Researcher: The target is a bacterial PIN domain-containing protein: MNIIIDTHIFLWLLNGPSKIDKNYLQYLENTDNNIYLSSMSMVELIIKSSIGKLKVDFDIEQAANTMGLQVMPFDSKDALQLSKLPLHHKDPFDRMIIAQTISKNYSLISDDSKFKQYTANDLKLL

The starting nanobody, numbered sequentially along its chain, is: EVQLQESGGGLVQAGGSLRLSCAASGRTLTAPYMGWFRQAPGKEREFVAEINRYIGNTYYADSVKGRFTISRDNAKNTVYLQMNSLKPEDTAVYYCAALRAGSEDYGYWGQGTQVTVSS

The two are predicted to dock like this:
């Protein structure tokens, strides 16, 4: 299966691995699954670092490559899907990642309980 | 799963140096920390050093600080332990280990490699 991880899951896999729910390990450790990081997660980390909300003192792309993640560009079809999402919450990066997941018909790993509201819009939340 | 294979153990005189290697295979996405533990005869296994494979942060037991250096080669998926100024007290079986995500415990272990430091 094809799986996108959200930005928080990416950060926990990097440097907080005890926080990962053990139920996600079955998906993440299965070599038949392709694991993706959205380019919008990279944008989120870069922006939050630039405004002082988060310290990012590592090379994001190199870390993703070392982890064996495929970085997925956010394209125009993903953007059009975003226009169809209801406003359950305001975080634009979360909404972009959700839209991309729906647009690609992929599955999403996230611990954010607010994402459950989008399952009515065909979000496949693991 | 992650599989770990140590190499580089052997017999060395006190004051000498030795370099251990640990090659990791399998999917390592869920194993950001790799490290070294050691166990001397009749003693409990003790932590030696660890490294975050993605970010490069390192941590050492007090007994080895300044003498041992942990490093990585991500292209080879390998972690090294450079051991300098070796003492007879460093004699042990050295185990490579990897932390499994979702746990605070090291869940992946190699077979071990013997290091013997003679007077």

Modeller: All structures and binding effects here are computed predictions, not experimental measurements.

Researcher: What does G102→Q+E104→D do in the binder's CDR3?

Modeller: G102 makes a backbone hydrogen bond with target P17, and E104 grazes target S18. The pair is expected to enhance affinity and becomes the baseline. D104 rests against S18, while Q102 only brushes target K22, L25, Q26 and E29. Binder P32 and A101 gain packing on target L14 and L25, respectively, which may outweigh losses including binder R100's salt bridge to target E29.

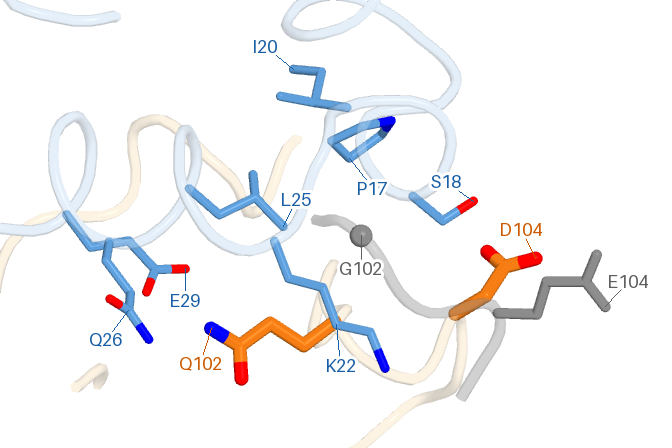
G102→Q+E104→D near target P17, S18, L25 and E29, with old side chains gray, new ones orange and target residues blue. The close-ups each come from a single predicted structure, whose polar contacts are dashed; some don't hold up in repeat predictions, and the text doesn't count them.

Researcher: And Y33→I in CDR1?

Modeller: Y33 hydrogen-bonds to target N15. Predicted affinity is far lower with isoleucine, which finds no lasting contact, and binder L99 leaves target P17. A short, branched side chain probably cannot span the gap that the ring does.

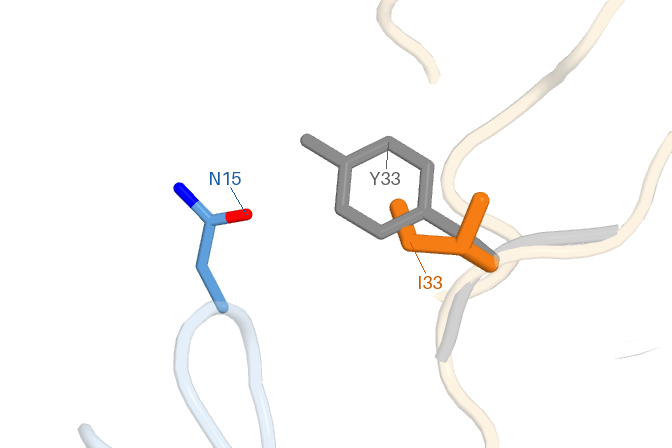
Y33→I beside target N15.

Researcher: What about I55→N in CDR2?

Modeller: I55 lies against target F58. The modelled interface deteriorates sharply. N55 still meets F58, but a polar amide is probably a poorer partner for that ring. Binder R27 also loses hydrogen bonds to the backbone of target N30 and N33.

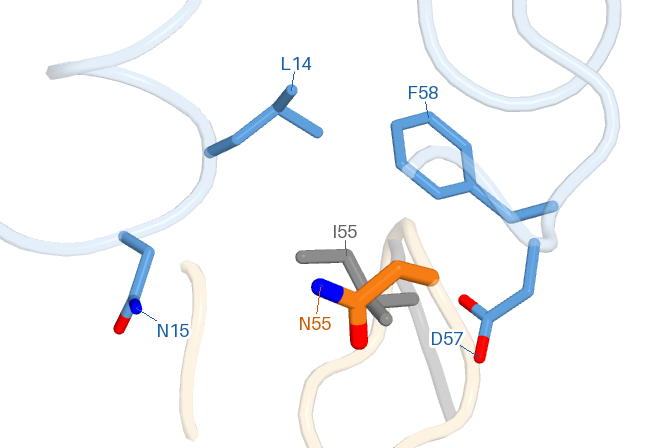
I55→N near target L14, N15 and F58.

Researcher: How does Y33→I+Q102→G fare?

Modeller: Y33 bonds to target N15, and Q102 skims the target helix around L25. This is a poorer predicted binder than the baseline. I33 again lacks a stable contact, while G102 recovers its backbone bond to target P17, and binder R100 and Y108 engage target E29. Those gains may explain why the drop is smaller than with Y33→I alone.

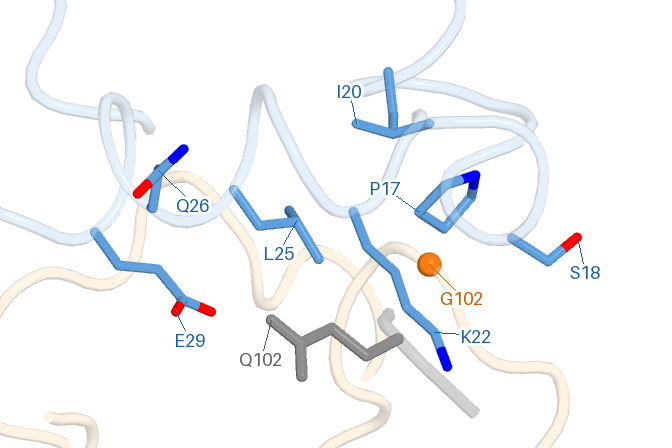
Q102→G near target P17, L25 and E29.

Researcher: What happens with R27→Q+L29→F in CDR1?

Modeller: R27 hydrogen-bonds to the backbone of target L28, N30 and N33, while binder L29 nestles among target L13, L28, M67 and L69. The mutations are expected to reduce affinity greatly. Q27 bonds only to the backbone of target E29, and F29 keeps the leucine's partners. Losing arginine's multiple hydrogen bonds or crowding the hydrophobic patch could each be responsible.

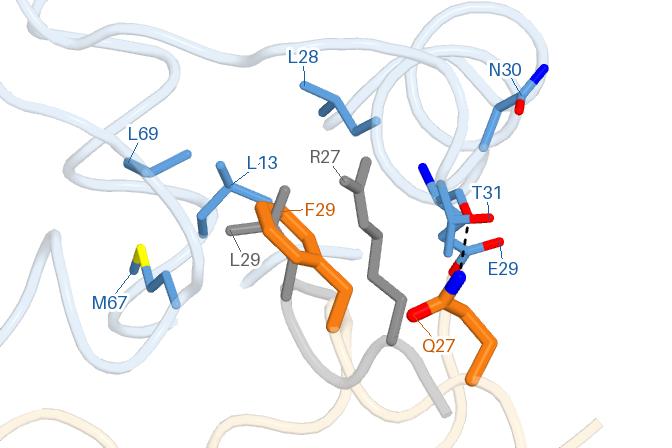
R27→Q+L29→F near target L13, L28, E29, N30, M67 and L69.

Researcher: And Y54→V in CDR2?

Modeller: Y54 covers target L14, T66 and M67. The variant is a much poorer predicted binder. V54 touches the same residues plus target A63, so the list of partners doesn't explain the drop. Valine may simply bury less of this surface than a broad ring.

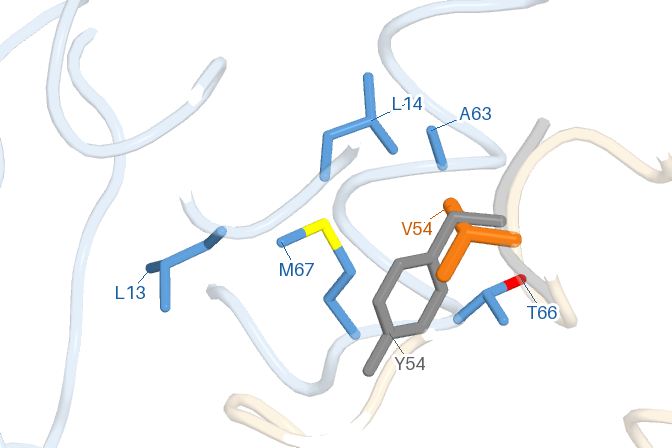
Y54→V against target L14, A63, T66 and M67.

Researcher: What does A31→I do in CDR1?

Modeller: A31 has no persistent target contact. The modelled interface improves, and the mutation joins the baseline. I31 has none either, but binder Y54 now reaches target L13 and binder Q102 settles on target L25, while binder P32 and L99 each lose some packing. The benefit is presumably indirect, perhaps through loop shape.

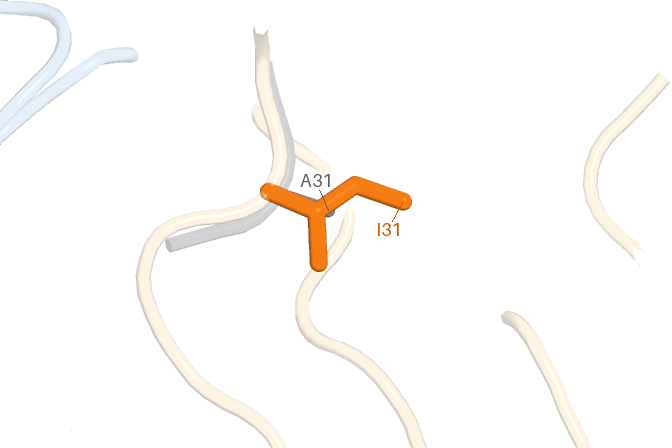
A31→I, with no target residue near enough to be drawn.

Researcher: What about L99→F in CDR3?

Modeller: In this baseline, L99 doesn't consistently reach the target. Predicted affinity is higher, so F99 is carried forward. Its ring lies on target P17, and new hydrogen bonds link binder Y33, A101 and Q102 to target G16, S18 and E29, respectively. Aromatic rings pair well with proline, which may steady the surrounding contacts.

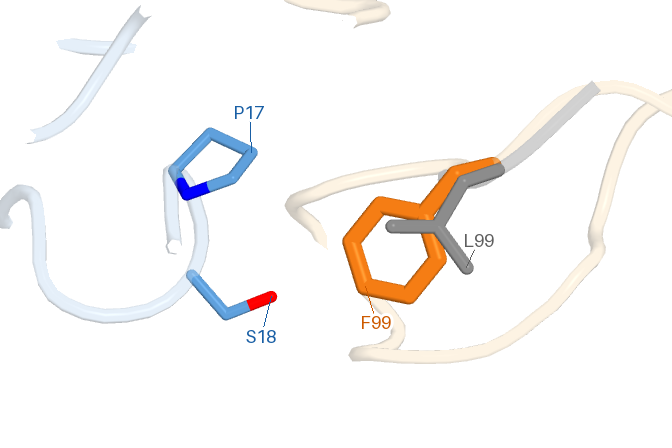
L99→F beside target P17 and S18.

Researcher: How does T30→S+Y33→F in CDR1 compare?

Modeller: T30 touches target L13 and L25 and hydrogen-bonds to target E29; Y33 bonds to target N15 and the G16 backbone. Predicted affinity is essentially unchanged, and the baseline stays. S30 keeps the E29 bond, and F33 leans on N15. Given the isoleucine result, the ring at binder position 33 seems to matter more than its hydroxyl.

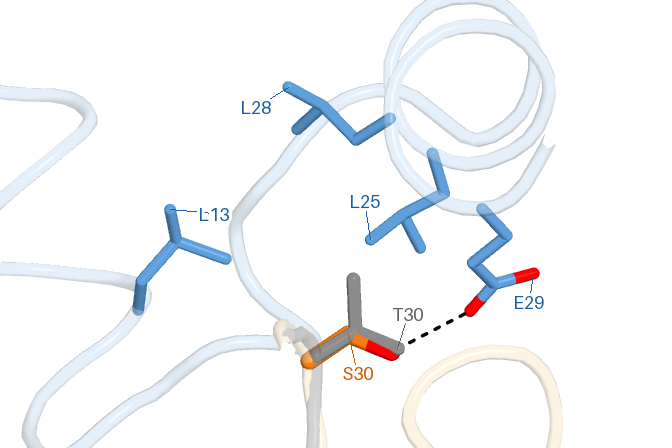
T30→S near target L13, L25 and E29.

Researcher: And P32→L+A101→D, across CDR1 and CDR3?

Modeller: Both original residues touch target P17; A101 also meets target L25 and bonds through its backbone to target S18. The modelled interface deteriorates severely. L32 spreads over target L14, N15 and P17, and D101 bonds to S18 but gives up alanine's packing. Binder Y33 and N52 lose their hydrogen bonds. Leucine's bulk may displace these neighbours, or aspartate's charge may suit a nonpolar spot badly.

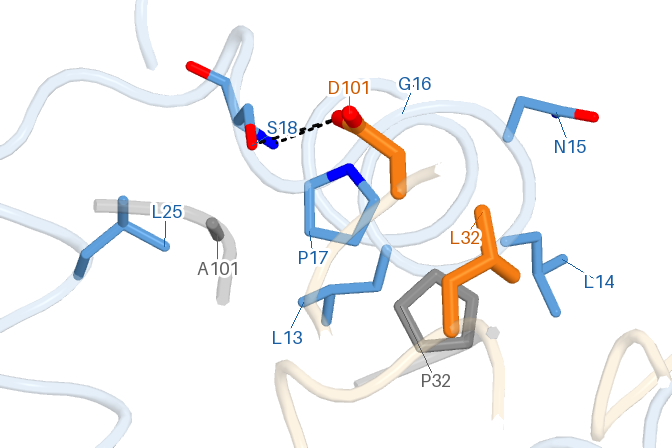
P32→L+A101→D near target L14, N15, P17, S18 and L25.

Researcher: What does F99→P do?

Modeller: F99 sits on target P17. Proline is expected to reduce affinity substantially. It makes no stable contact, and binder Y33 loses its bonds to target N15 and G16. This fits the idea that the phenylalanine ring supports neighbouring contacts.

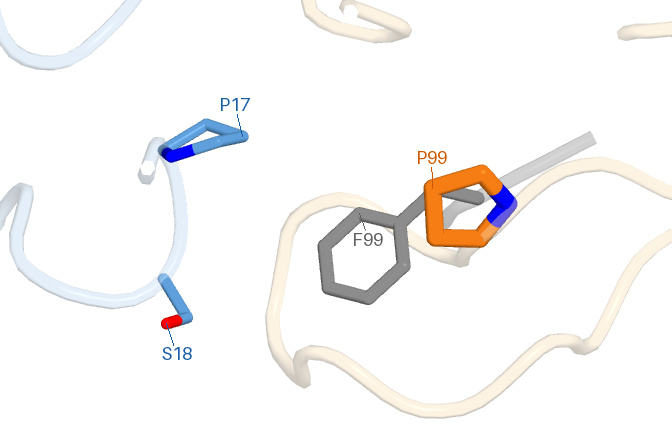
F99→P beside target P17 and S18.

Researcher: What about R53→K+Y54→D in CDR2?

Modeller: R53 grazes target T66, while Y54 covers target L13, L14, T66 and M67. This is a far poorer predicted binder. It cannot be placed reliably on the target, so its contacts are unknown. A charge facing that largely hydrophobic patch is a plausible cause, though the lysine may contribute.

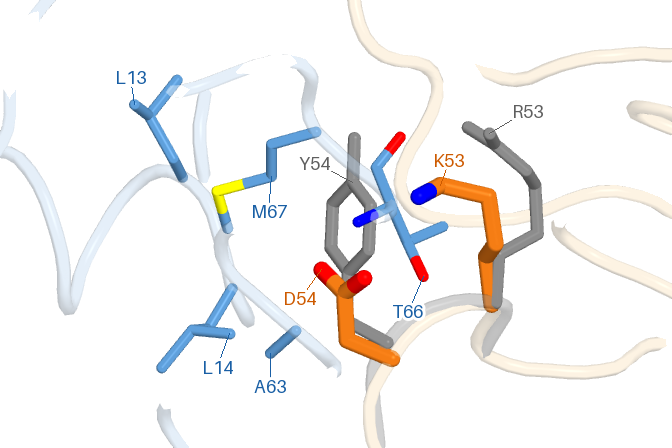
R53→K+Y54→D laid onto the baseline's pose, near target L13, L14, T66 and M67.

Researcher: How does N52→Q+D104→E fare?

Modeller: N52 in CDR2 hydrogen-bonds to the backbone of target L14, and D104 to target S18. Predicted affinity is much lower. Q52 keeps its bond, whereas E104 touches S18 without one. Binder Y33 loses target G16, and binder Y54 loses target L13. Each side chain grows by one methylene, so spacing may be tight at either site or both.

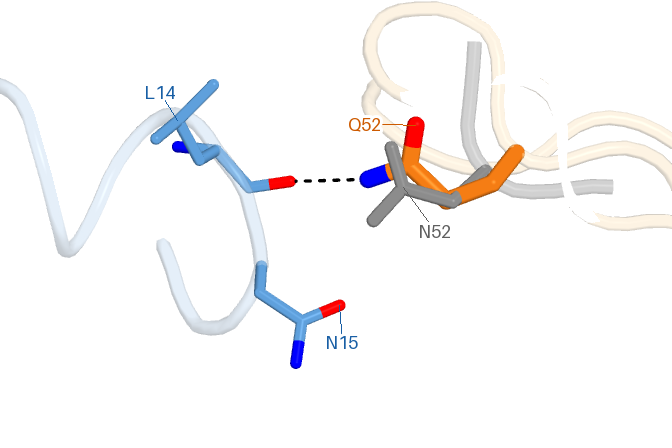
N52→Q beside target L14 and N15.

Researcher: And Y54→R?

Modeller: Y54 lies across target L13, L14, T66 and M67. The modelled interface deteriorates greatly. The binder shifts position, leaving R54 in marginal contact with target E29, and framework residue N74 loses its hydrogen bond to target T66. Together with the valine result, this suggests that the patch needs a side chain both broad and uncharged.

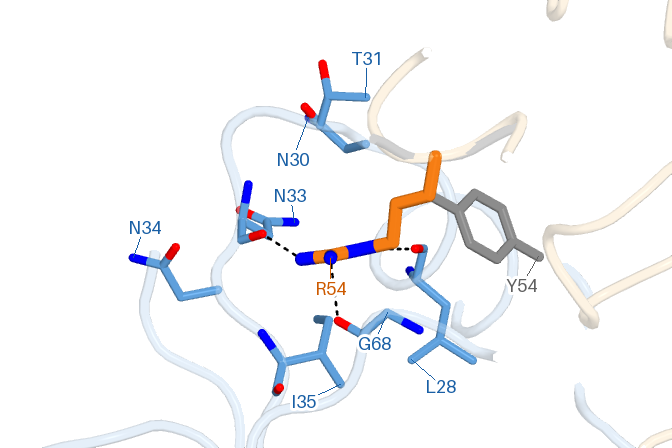
Y54→R with the old binder laid onto the new pose, near target L28, N30, T31 and N33.

Researcher: What happens with Y33→R+I55→N?

Modeller: Y33 bonds to target N15 and G16, and I55 contacts target F58. The pair is expected to reduce affinity. R33 bonds to the N15 backbone, N55 touches target L14 and F58, and binder N52 gains a bond to N15. Both mutations probably sacrifice nonpolar packing. The contacts don't clearly explain why this costs less than I55→N did on an earlier baseline.

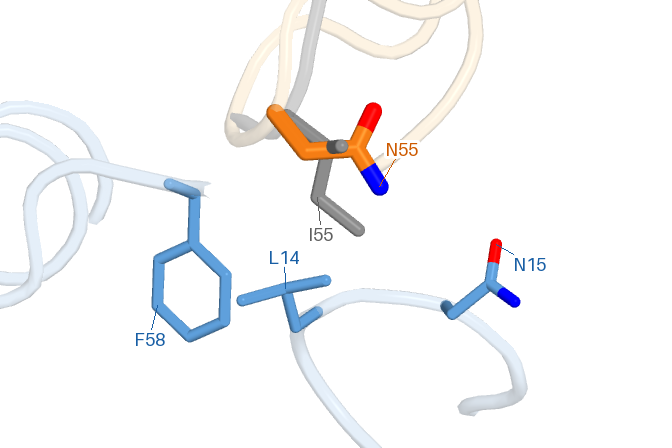
I55→N beside target L14, N15 and F58.

Researcher: What about N52→S+F99→Y?

Modeller: N52 bonds to the backbone of target L14, and F99 rests on target P17. Predicted affinity is far lower. Y99 keeps that packing and adds a hydrogen bond to target S18, but binder A101 loses its own bond there, and S52 makes no regular contact. Serine may be too short, or the added hydroxyl may disturb CDR3.

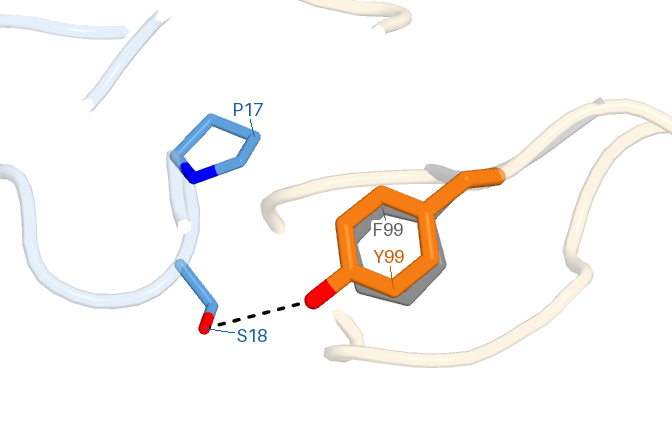
F99→Y beside target P17 and S18.

Researcher: And P32→I+Y33→F?

Modeller: P32 touches target P17, and Y33 bonds to target N15 and G16. The variant is a much poorer predicted binder. I32 reaches target L13, L14 and P17, while F33 only skims N15 and P17, and binder L29, T30 and Y54 lose some packing. Since F33 is tolerated alongside S30, suspicion falls on replacing the proline, which may hold CDR1 in shape, though no variant isolates it.

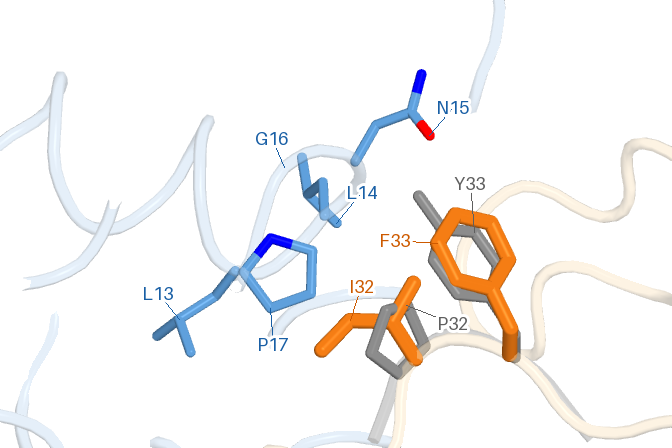
P32→I+Y33→F near target L13, L14, N15, G16 and P17.

Researcher: Which design is best overall?

Modeller: The one carrying A31→I+L99→F+G102→Q+E104→D. Its predicted affinity is far higher than the starting nanobody's, and its interface is modelled with confidence. Its sequence is: EVQLQESGGGLVQAGGSLRLSCAASGRTLTIPYMGWFRQAPGKEREFVAEINRYIGNTYYADSVKGRFTISRDNAKNTVYLQMNSLKPEDTAVYYCAAFRAQSDDYGYWGQGTQVTVSS

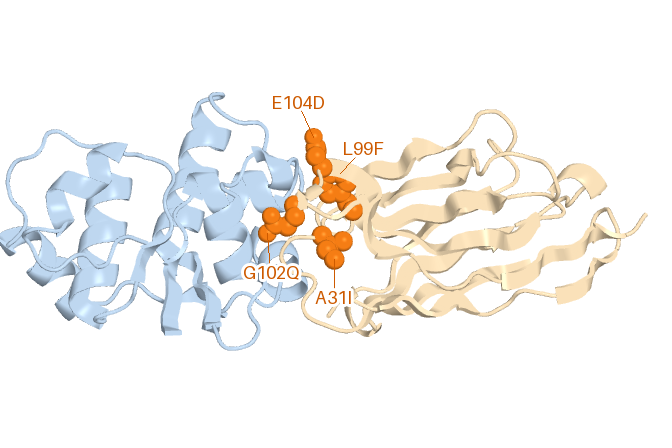
The final complex, with the target pale blue, the binder pale orange and the side chains that differ from the start as orange spheres.

Researcher: What does this target want from a binder?

Modeller: The predictions favor covering its hydrophobic surface: binder L29 among target L13, L28, I35, M67 and L69, binder Y54 across target L13, L14, T66 and M67, and binder I55 on target F58. Around target N15 to P17, they favor aromatic rings at binder positions 33 and 99. Isoleucine at binder position 31 appears to help indirectly.

Evidence from paired mutations is less certain, but supports keeping binder P32 and A101 compact, R27 and N52 bonded to the target backbone, and Q102 and D104 facing target E29 and S18.

The predictions argue against shrinking or charging binder position 54, making 55 polar, stripping the aromatic ring from 33 or 99, or adding bulk at 32. Touching more target residues is no gain in itself when established contacts are lost along the way.